# Nanobody variants against a DUF4468 domain-containing protein

The site on this DUF4468 domain-containing protein from Gammaproteobacteria posed a mixed chemical problem. Aromatic rings and methionines lay among acidic and basic side chains, so a nanobody had to cover nonpolar surface while leaving charged groups with either a partner or access to water.

Target sequence: MHKLVGALLLVSLIMACSTSTEFGSQFGDTEKLQAAEALIDAFYSFDAKELESKLATASSSISSLVYYQGWAEGGNYKIVERKPCQFSESNVVRCPITVEDDPMLALGIDFNVTDTFEISFRDDKIASVKTSSNDMQIYYDARDWVMKEMPDLIAQPCQGFFDGGPTPGACAKAMAEGYARFSAAVNK

Starting nanobody: EVQLLESGGGEVQPGGSLRLSCAASGSAFSSYFMSWYRQAPGKQREWVSTIGTSGRTSYAESVKGRFTISRDNAKNTLYLQMSSLRAEDTAVYYCARWELVNTRYVFFILYWGQGTLVTVKP

The predicted pose of the binder on its target:
């Protein structure tokens, strides 16, 4: 009874902190962080099949994320800083990735964007993935200007239905050229 | 919810003309890129023309000089004036609206109409 009373008190006080923590709350947390890091690895592999395989349980996120991967490849994304993925809530993991990219370089601004992947889990599996960024407003002003003033530049590469599917890489290249033109127009 | 309804298709002789219309429901029509696409029997859907929010236009090489895209933002209507029609212009013509997803990458979702058939007789 002394061992059972001691174990009962430990379980009731530190249910998540005993040597059995790997059997409960900690076991799922380590696997979720590993799955999140593997998703980031798959994204920056620029292999669409690899990325799709990590999104098998998150079908609603496949289309947009595979598109963004192609954009990132065509935009020559280079990782400048990758911080470890961390929980922001019990089932939400955030992975901040700082990159140099051709669209931002074309603006002529000394700024590296931080993309944050927000990965939501359900039943210990990836359920959805969202991205957010700390882009400066001038990045969006340039995008809007290119769409308004240079539709010929983006009409085919950015429409997403050419030659067996979307062309996000070509779109990223076209937008980087457009951003360079925006920068030249604003500086004159 | 967006609805796009094409009209103005029909049969025409080679060298003839047709004007297609696309009535768009919903607000903010003037804020969207609009396109015409076409699909001939047994072929993939192909881009024909796009008109931007500032009224700038672009055309597939195969239709340049023969087709004119235009829009009336007050009537929420897109047009395609087709001239000098040829047998190879026979297709179902689709109106498409570009919806920008608000992300750092440029990603459009296209909303399609049901199409209108254009037949150019041999």

All structures and binding outcomes described here were computed, and none was measured. Residues are numbered sequentially along each chain, not by an antibody scheme.

## Trial 1: Y105→M

In the binder's CDR3, Y105 lay against the target's helical residues Y67, Y68 and W71. Replacing it with methionine gave a poorer predicted binder than the starting design, so tyrosine stayed. The variant could not be placed reliably, but a flexible chain probably matched this aromatic cluster less well than a flat ring.

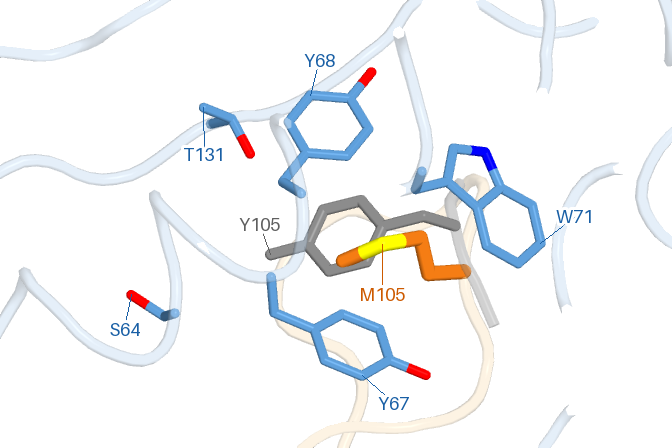
Y105→M, with the old side chain in gray, the new one in orange and target residues including Y67, Y68 and W71 in blue. In every panel, a dashed line is a polar contact in that particular model; the description keeps to bonds found in a majority of the models.

## Trial 2: F107→K

Lysine replaced CDR3's F107, which had touched target S64 and Y67. The result was a better predicted binder and became the best design so far. K107 kept only the contact with Y67, so the contacts did not explain the gain, although a positive charge may have suited the generally acidic surroundings.

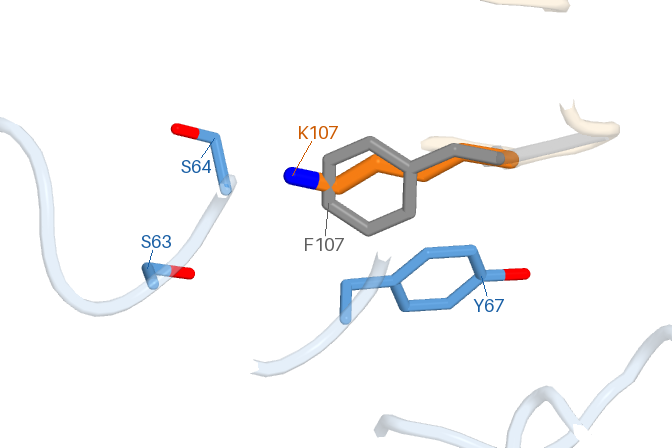
F107→K beside target S63, S64 and Y67.

## Trial 3: F108→E

The neighboring F108, which rested on target M147 and C158, was changed to glutamate. This made a far poorer predicted binder and was dropped. No dependable pose emerged. A carboxylate would likely have been costly to strip of water against these nonpolar, sulfur-containing side chains.

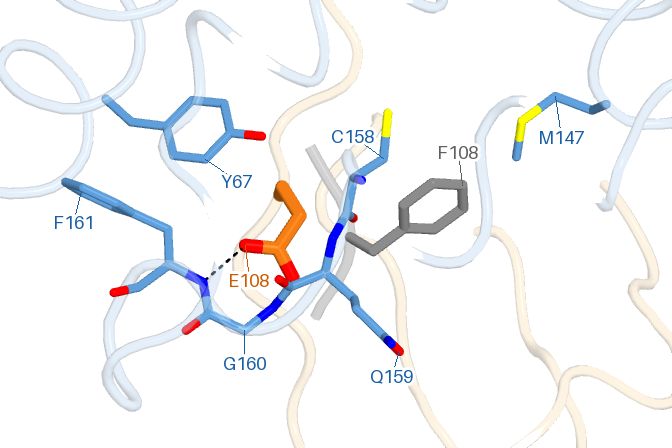
F108→E near target M147, C158 and F161.

## Trial 4: F33→Y and W98→I

Tyrosine replaced CDR1's F33, which covered target M147, P151 and I154, while isoleucine replaced CDR3's W98, which met target A155 and Q159. The pair produced a much poorer predicted binder, and neither was kept. Its placement was uncertain. A buried hydroxyl at 33 or an awkward branched shape at 98 might have been responsible, but their effects were not separated.

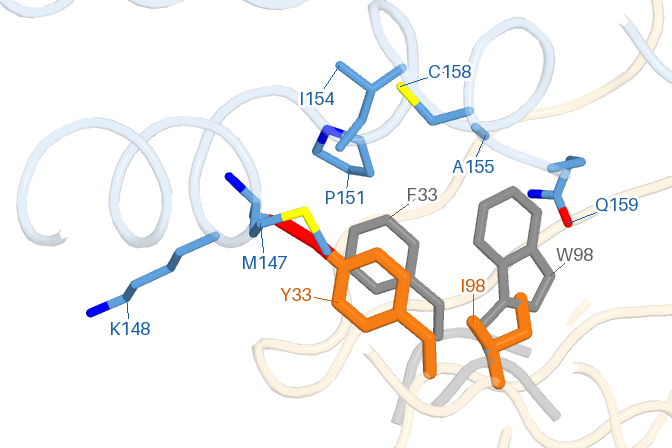
F33→Y and W98→I with target M147, P151, I154, A155 and Q159.

## Trial 5: T103→Q, V106→Y and K107→W

Three CDR3 residues changed together. T103 had only grazed target Y140 and R143, and K107 had leaned on target Y67. V106 had nestled among target W71, R143, C158, C171 and M175, with its backbone hydrogen-bonded to Y67.

Compared with the best design so far, this was a far poorer predicted binder, and it was set aside. It had no reliable pose. Tyrosine may have overfilled the valine's pocket, though either of the other enlargements could have contributed.

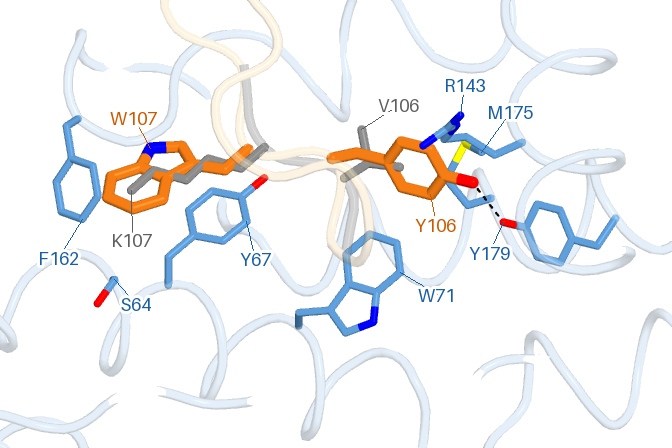
V106→Y and K107→W among target Y67, W71, R143 and M175.

## Trial 6: R104→A

Alanine replaced CDR3's R104, which formed salt bridges with target D101, D115 and D135. The arginine also hydrogen-bonded to target Y77 and, through its backbone, to Y139, while lying against Y68, V113, D135 and Y139.

A far poorer predicted binder resulted, so arginine remained. The complex could not be modelled with confidence, but a methyl group could hardly have filled the same space or balanced the clustered aspartates.

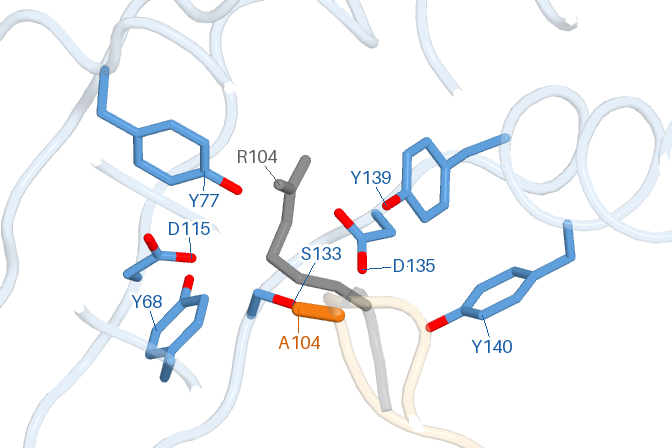
R104→A with target Y68, Y77, D115, D135 and Y139.

## Trial 7: L100→F

L100 in CDR3 sat against R143 and M147 on a target helix. With phenylalanine there, the nanobody was a much poorer predicted binder, and leucine was retained. The ring touched the same residues, and binder T103 gained a backbone hydrogen bond to target R143. The contacts left the loss unexplained, though the rigid ring may have fitted less comfortably.

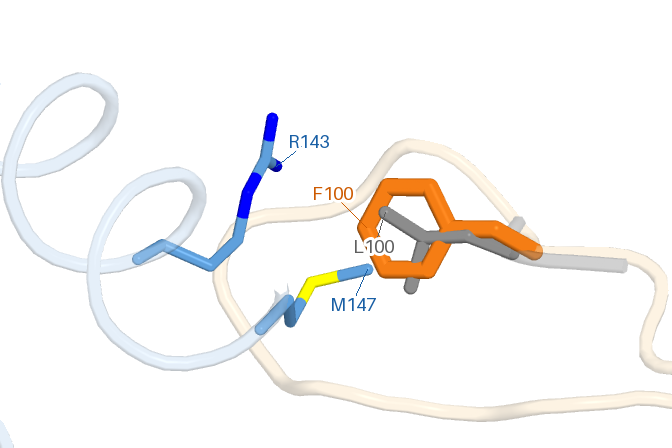
L100→F against target R143 and M147.

## Trial 8: L100→I and T103→V

Binder L100, in contact with target R143 and M147, next became isoleucine, while T103, at the fringe of target Y140 and R143, became valine. This variant was also a far poorer predicted binder and was discarded. Both new residues kept the old partners, leaving no evident cause. Position 100 may have needed leucine's particular shape, but losing the threonine hydroxyl could also have mattered.

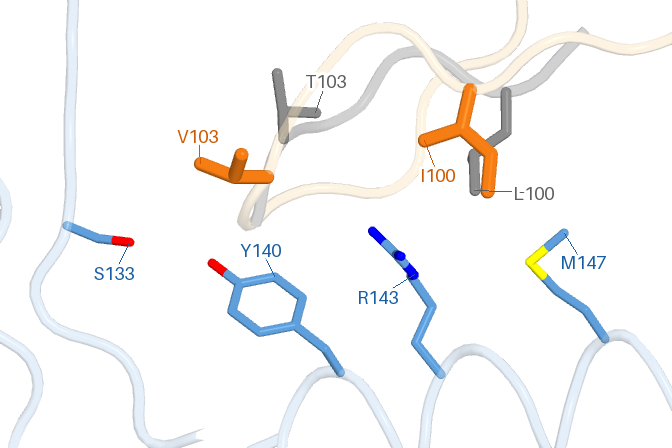
L100→I and T103→V near target Y140, R143 and M147.

## Trial 9: F33→W, W98→N and Y105→F

These mutations altered three binder aromatics: F33 on target M147, P151 and I154; W98 on target A155 and Q159; and Y105 on target Y67, Y68 and W71. Together they gave a far better predicted binder, and all were carried forward.

W33 kept the earlier contacts, reached target A155 and hydrogen-bonded to the backbone of M147, which an indole NH can do and a phenyl ring cannot. N98 made no lasting contact, and F105 stayed on the aromatic cluster. Elsewhere, binder Y37 hydrogen-bonded to the target's G160 backbone, binder R45 met target F161, and binder K107 formed a salt bridge with target D163. The gain may have come partly from this resettling along the target loop, but the trial isolated no single mutation.

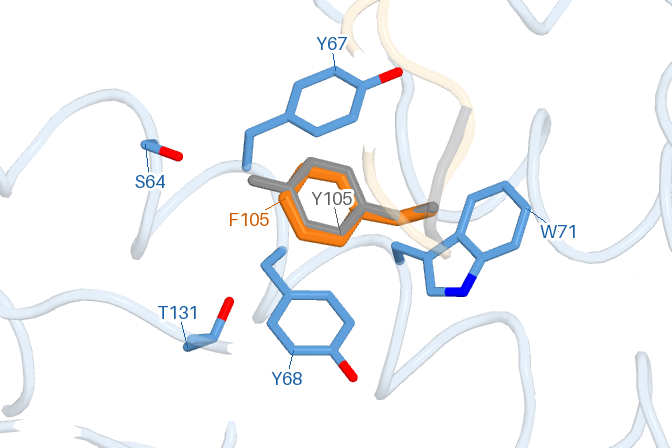
Y105→F beside target Y67, Y68 and W71.

## Trial 10: N98→W

Binder N98, which had no steady partner, was returned to tryptophan. The reversal was a poorer predicted binder, so asparagine stayed. W98 touched target C158 and Q159, and binder Q44 reached target D163. However, binder Y37 switched its hydrogen bond from target G160 to Q159, and binder K107 lost its salt bridge to D163 and its contact with G164. Asparagine probably helped by leaving room for that target loop.

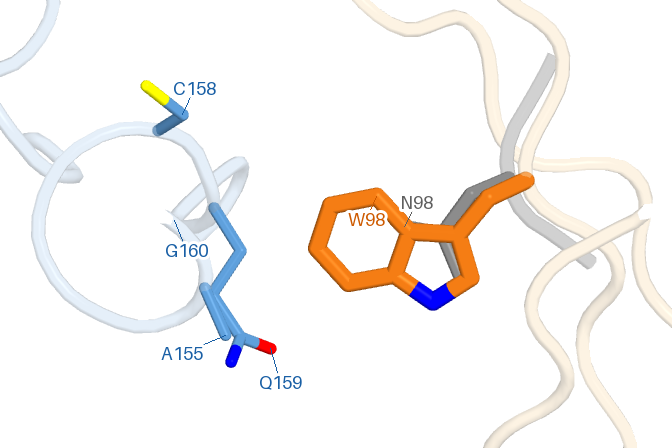
N98→W with target A155, C158, Q159 and G160.

## Trial 11: S54→R

In CDR2, S54 hydrogen-bonded to the backbone of target K148. Substituting arginine yielded a far poorer predicted binder, which was not kept. R54 lay against target K148 and E149 and formed a salt bridge with the latter, but the backbone bond disappeared. So did the links from binder Y37, R45 and K107 to target G160, F161 and D163. The long side chain may have shifted the nanobody at a cost the new charge pair could not repay.

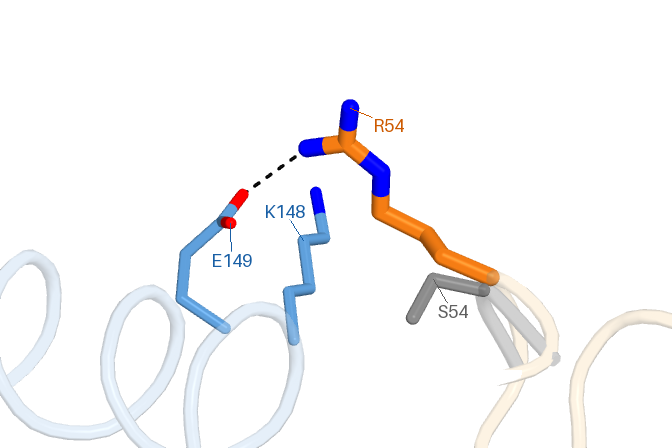
S54→R beside target K148 and E149.

## Trial 12: S58→R and N98→Y

Arginine replaced CDR2's S58, which touched target D152, and tyrosine replaced binder N98, which lacked a stable contact. The combination was a much poorer predicted binder and went no further. With no trustworthy pose, the cause remained open. A large ring at 98 would fit the pattern of trial 10, but crowding at 58 was also possible.

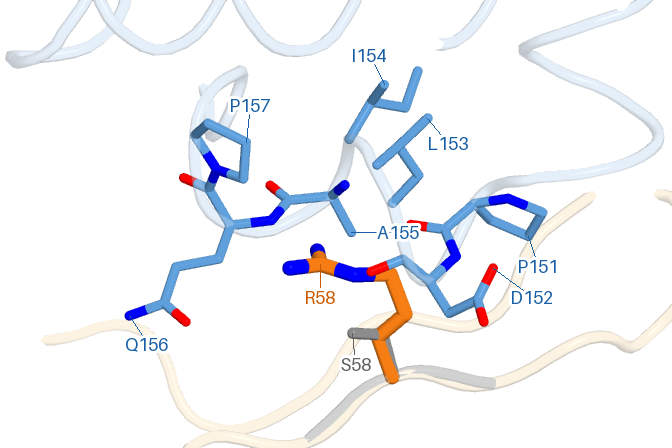
S58→R laid onto the earlier design's pose, near target D152, A155 and Q156.

## Trial 13: R56→N, L100→W and R104→H

Before these mutations, CDR2's R56 lay along target E149 and P151, holding E149 by a salt bridge and a hydrogen bond to its backbone. Binder L100 met target R143 and M147, and binder R104 paired with target D101 and D135. Changing all three made a far poorer predicted binder, and the best design so far stood.

N56 retained only P151, and W100 only M147. H104 kept the arginine's packing and hydrogen-bonded to target Y77, D135 and Y139, but formed no salt bridges. Binder R45 also left target F161. Lost charge pairing was a plausible cause, though it could not be separated from the added bulk at 100.

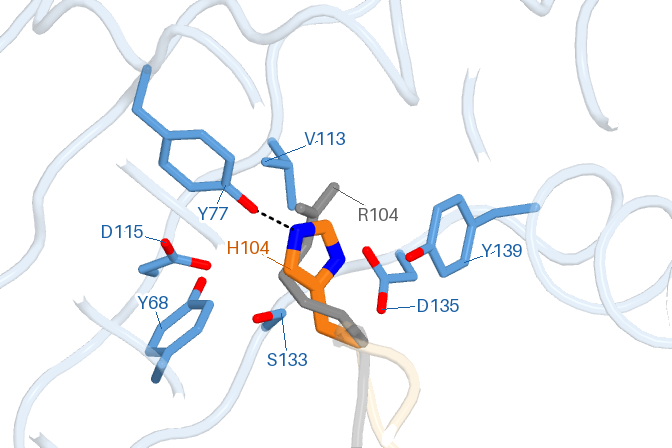
R104→H among target Y68, Y77, V113, D135 and Y139.

## Trial 14: V106→T and L110→F

Threonine replaced binder V106 in its largely nonpolar pocket. Phenylalanine replaced CDR3's L110, which rested on target G160 and F161 and shared a backbone-to-backbone hydrogen bond with F161. The outcome was a poorer predicted binder, so both were dropped.

T106 still engaged target Y67, W71, C158 and C171 but lost R143, M147 and M175. F110 touched only target Q159, and the loop links from binder Y37, R45 and K107 to target G160, F161 and D163 vanished. Either a hydroxyl in the pocket or a disturbed loop could have accounted for the decline.

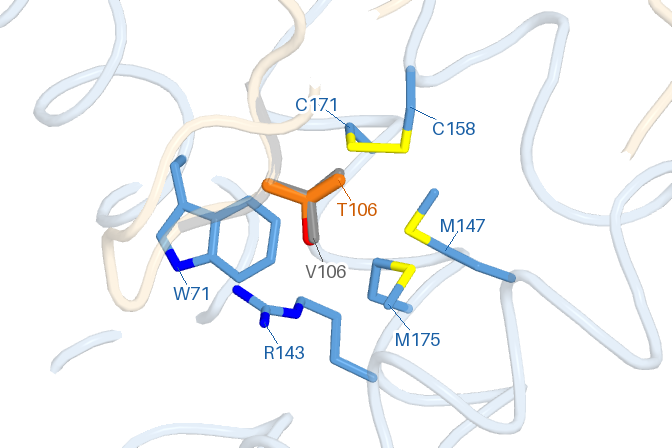
V106→T surrounded by target W71, R143, M147, C158, C171 and M175.

## Trial 15: S58→A and F105→Y

Binder S58, next to target D152, became alanine, and binder F105, on target Y67, Y68 and W71, returned to tyrosine. This was a better predicted binder, and both mutations were kept. Each residue held the same partners. Binder K107 traded its salt bridge with target D163 for a hydrogen bond to that residue's backbone, and binder F108 lost a backbone bond to target G164. These changes revealed neither why the design improved nor which mutation was responsible.

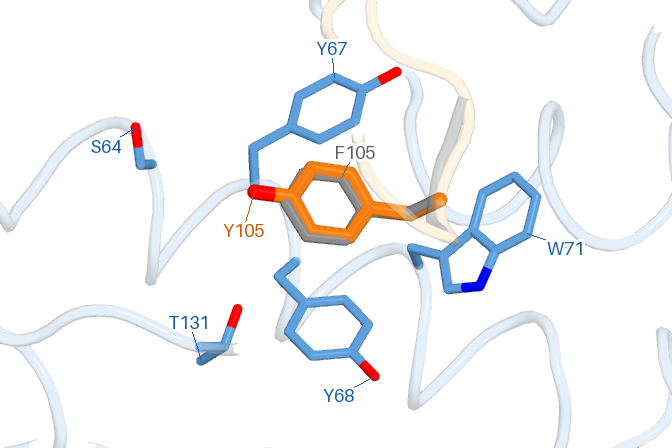
F105→Y against target Y67, Y68 and W71.

## The design with F33→W, S58→A, W98→N and F107→K

Trial 15 gave the best design overall, a far better predicted binder than the start, with a confidently modelled interface.

Final sequence: EVQLLESGGGEVQPGGSLRLSCAASGSAFSSYWMSWYRQAPGKQREWVSTIGTSGRTAYAESVKGRFTISRDNAKNTLYLQMSSLRAEDTAVYYCARNELVNTRYVKFILYWGQGTLVTVKP

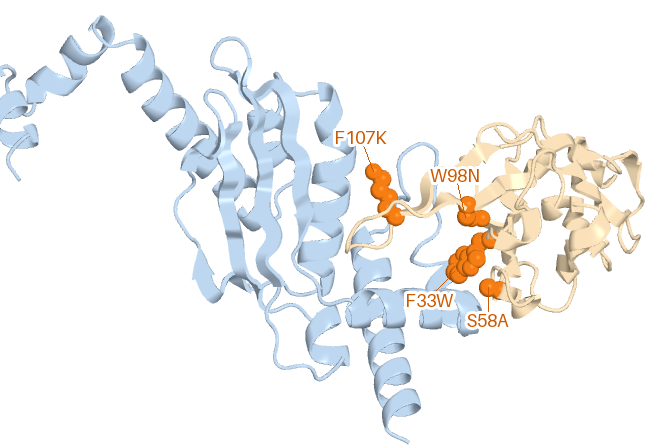
The final complex, with the target in pale blue, the binder in pale orange and the side chains that differ from the start as orange spheres.

## What the predictions favored

CDR3 carried much of the modelled interface. The predictions favored arginine at binder position 104 for the target's aspartates, an aromatic ring at 105 for target Y67, Y68 and W71, and leucine at 100 and phenylalanine at 108 around target M147. Lysine was preferred to phenylalanine at 107, and asparagine to tryptophan at 98. In CDR2, serine was preferred to arginine at 54, beside the target backbone.

Other binder preferences rested only on combined mutations: tryptophan at 33, arginine at 56, alanine at 58, valine in the pocket at 106, and leucine at 110 against the target loop.

The predictions argued against removing the long cationic side chain at 104, placing an acid at 108, or adding bulk at 54, 98 or 100. Less directly, they disfavored a larger or more polar residue at 106, and changes that loosened contact with the target loop from G160 to G164, even when a new contact appeared elsewhere.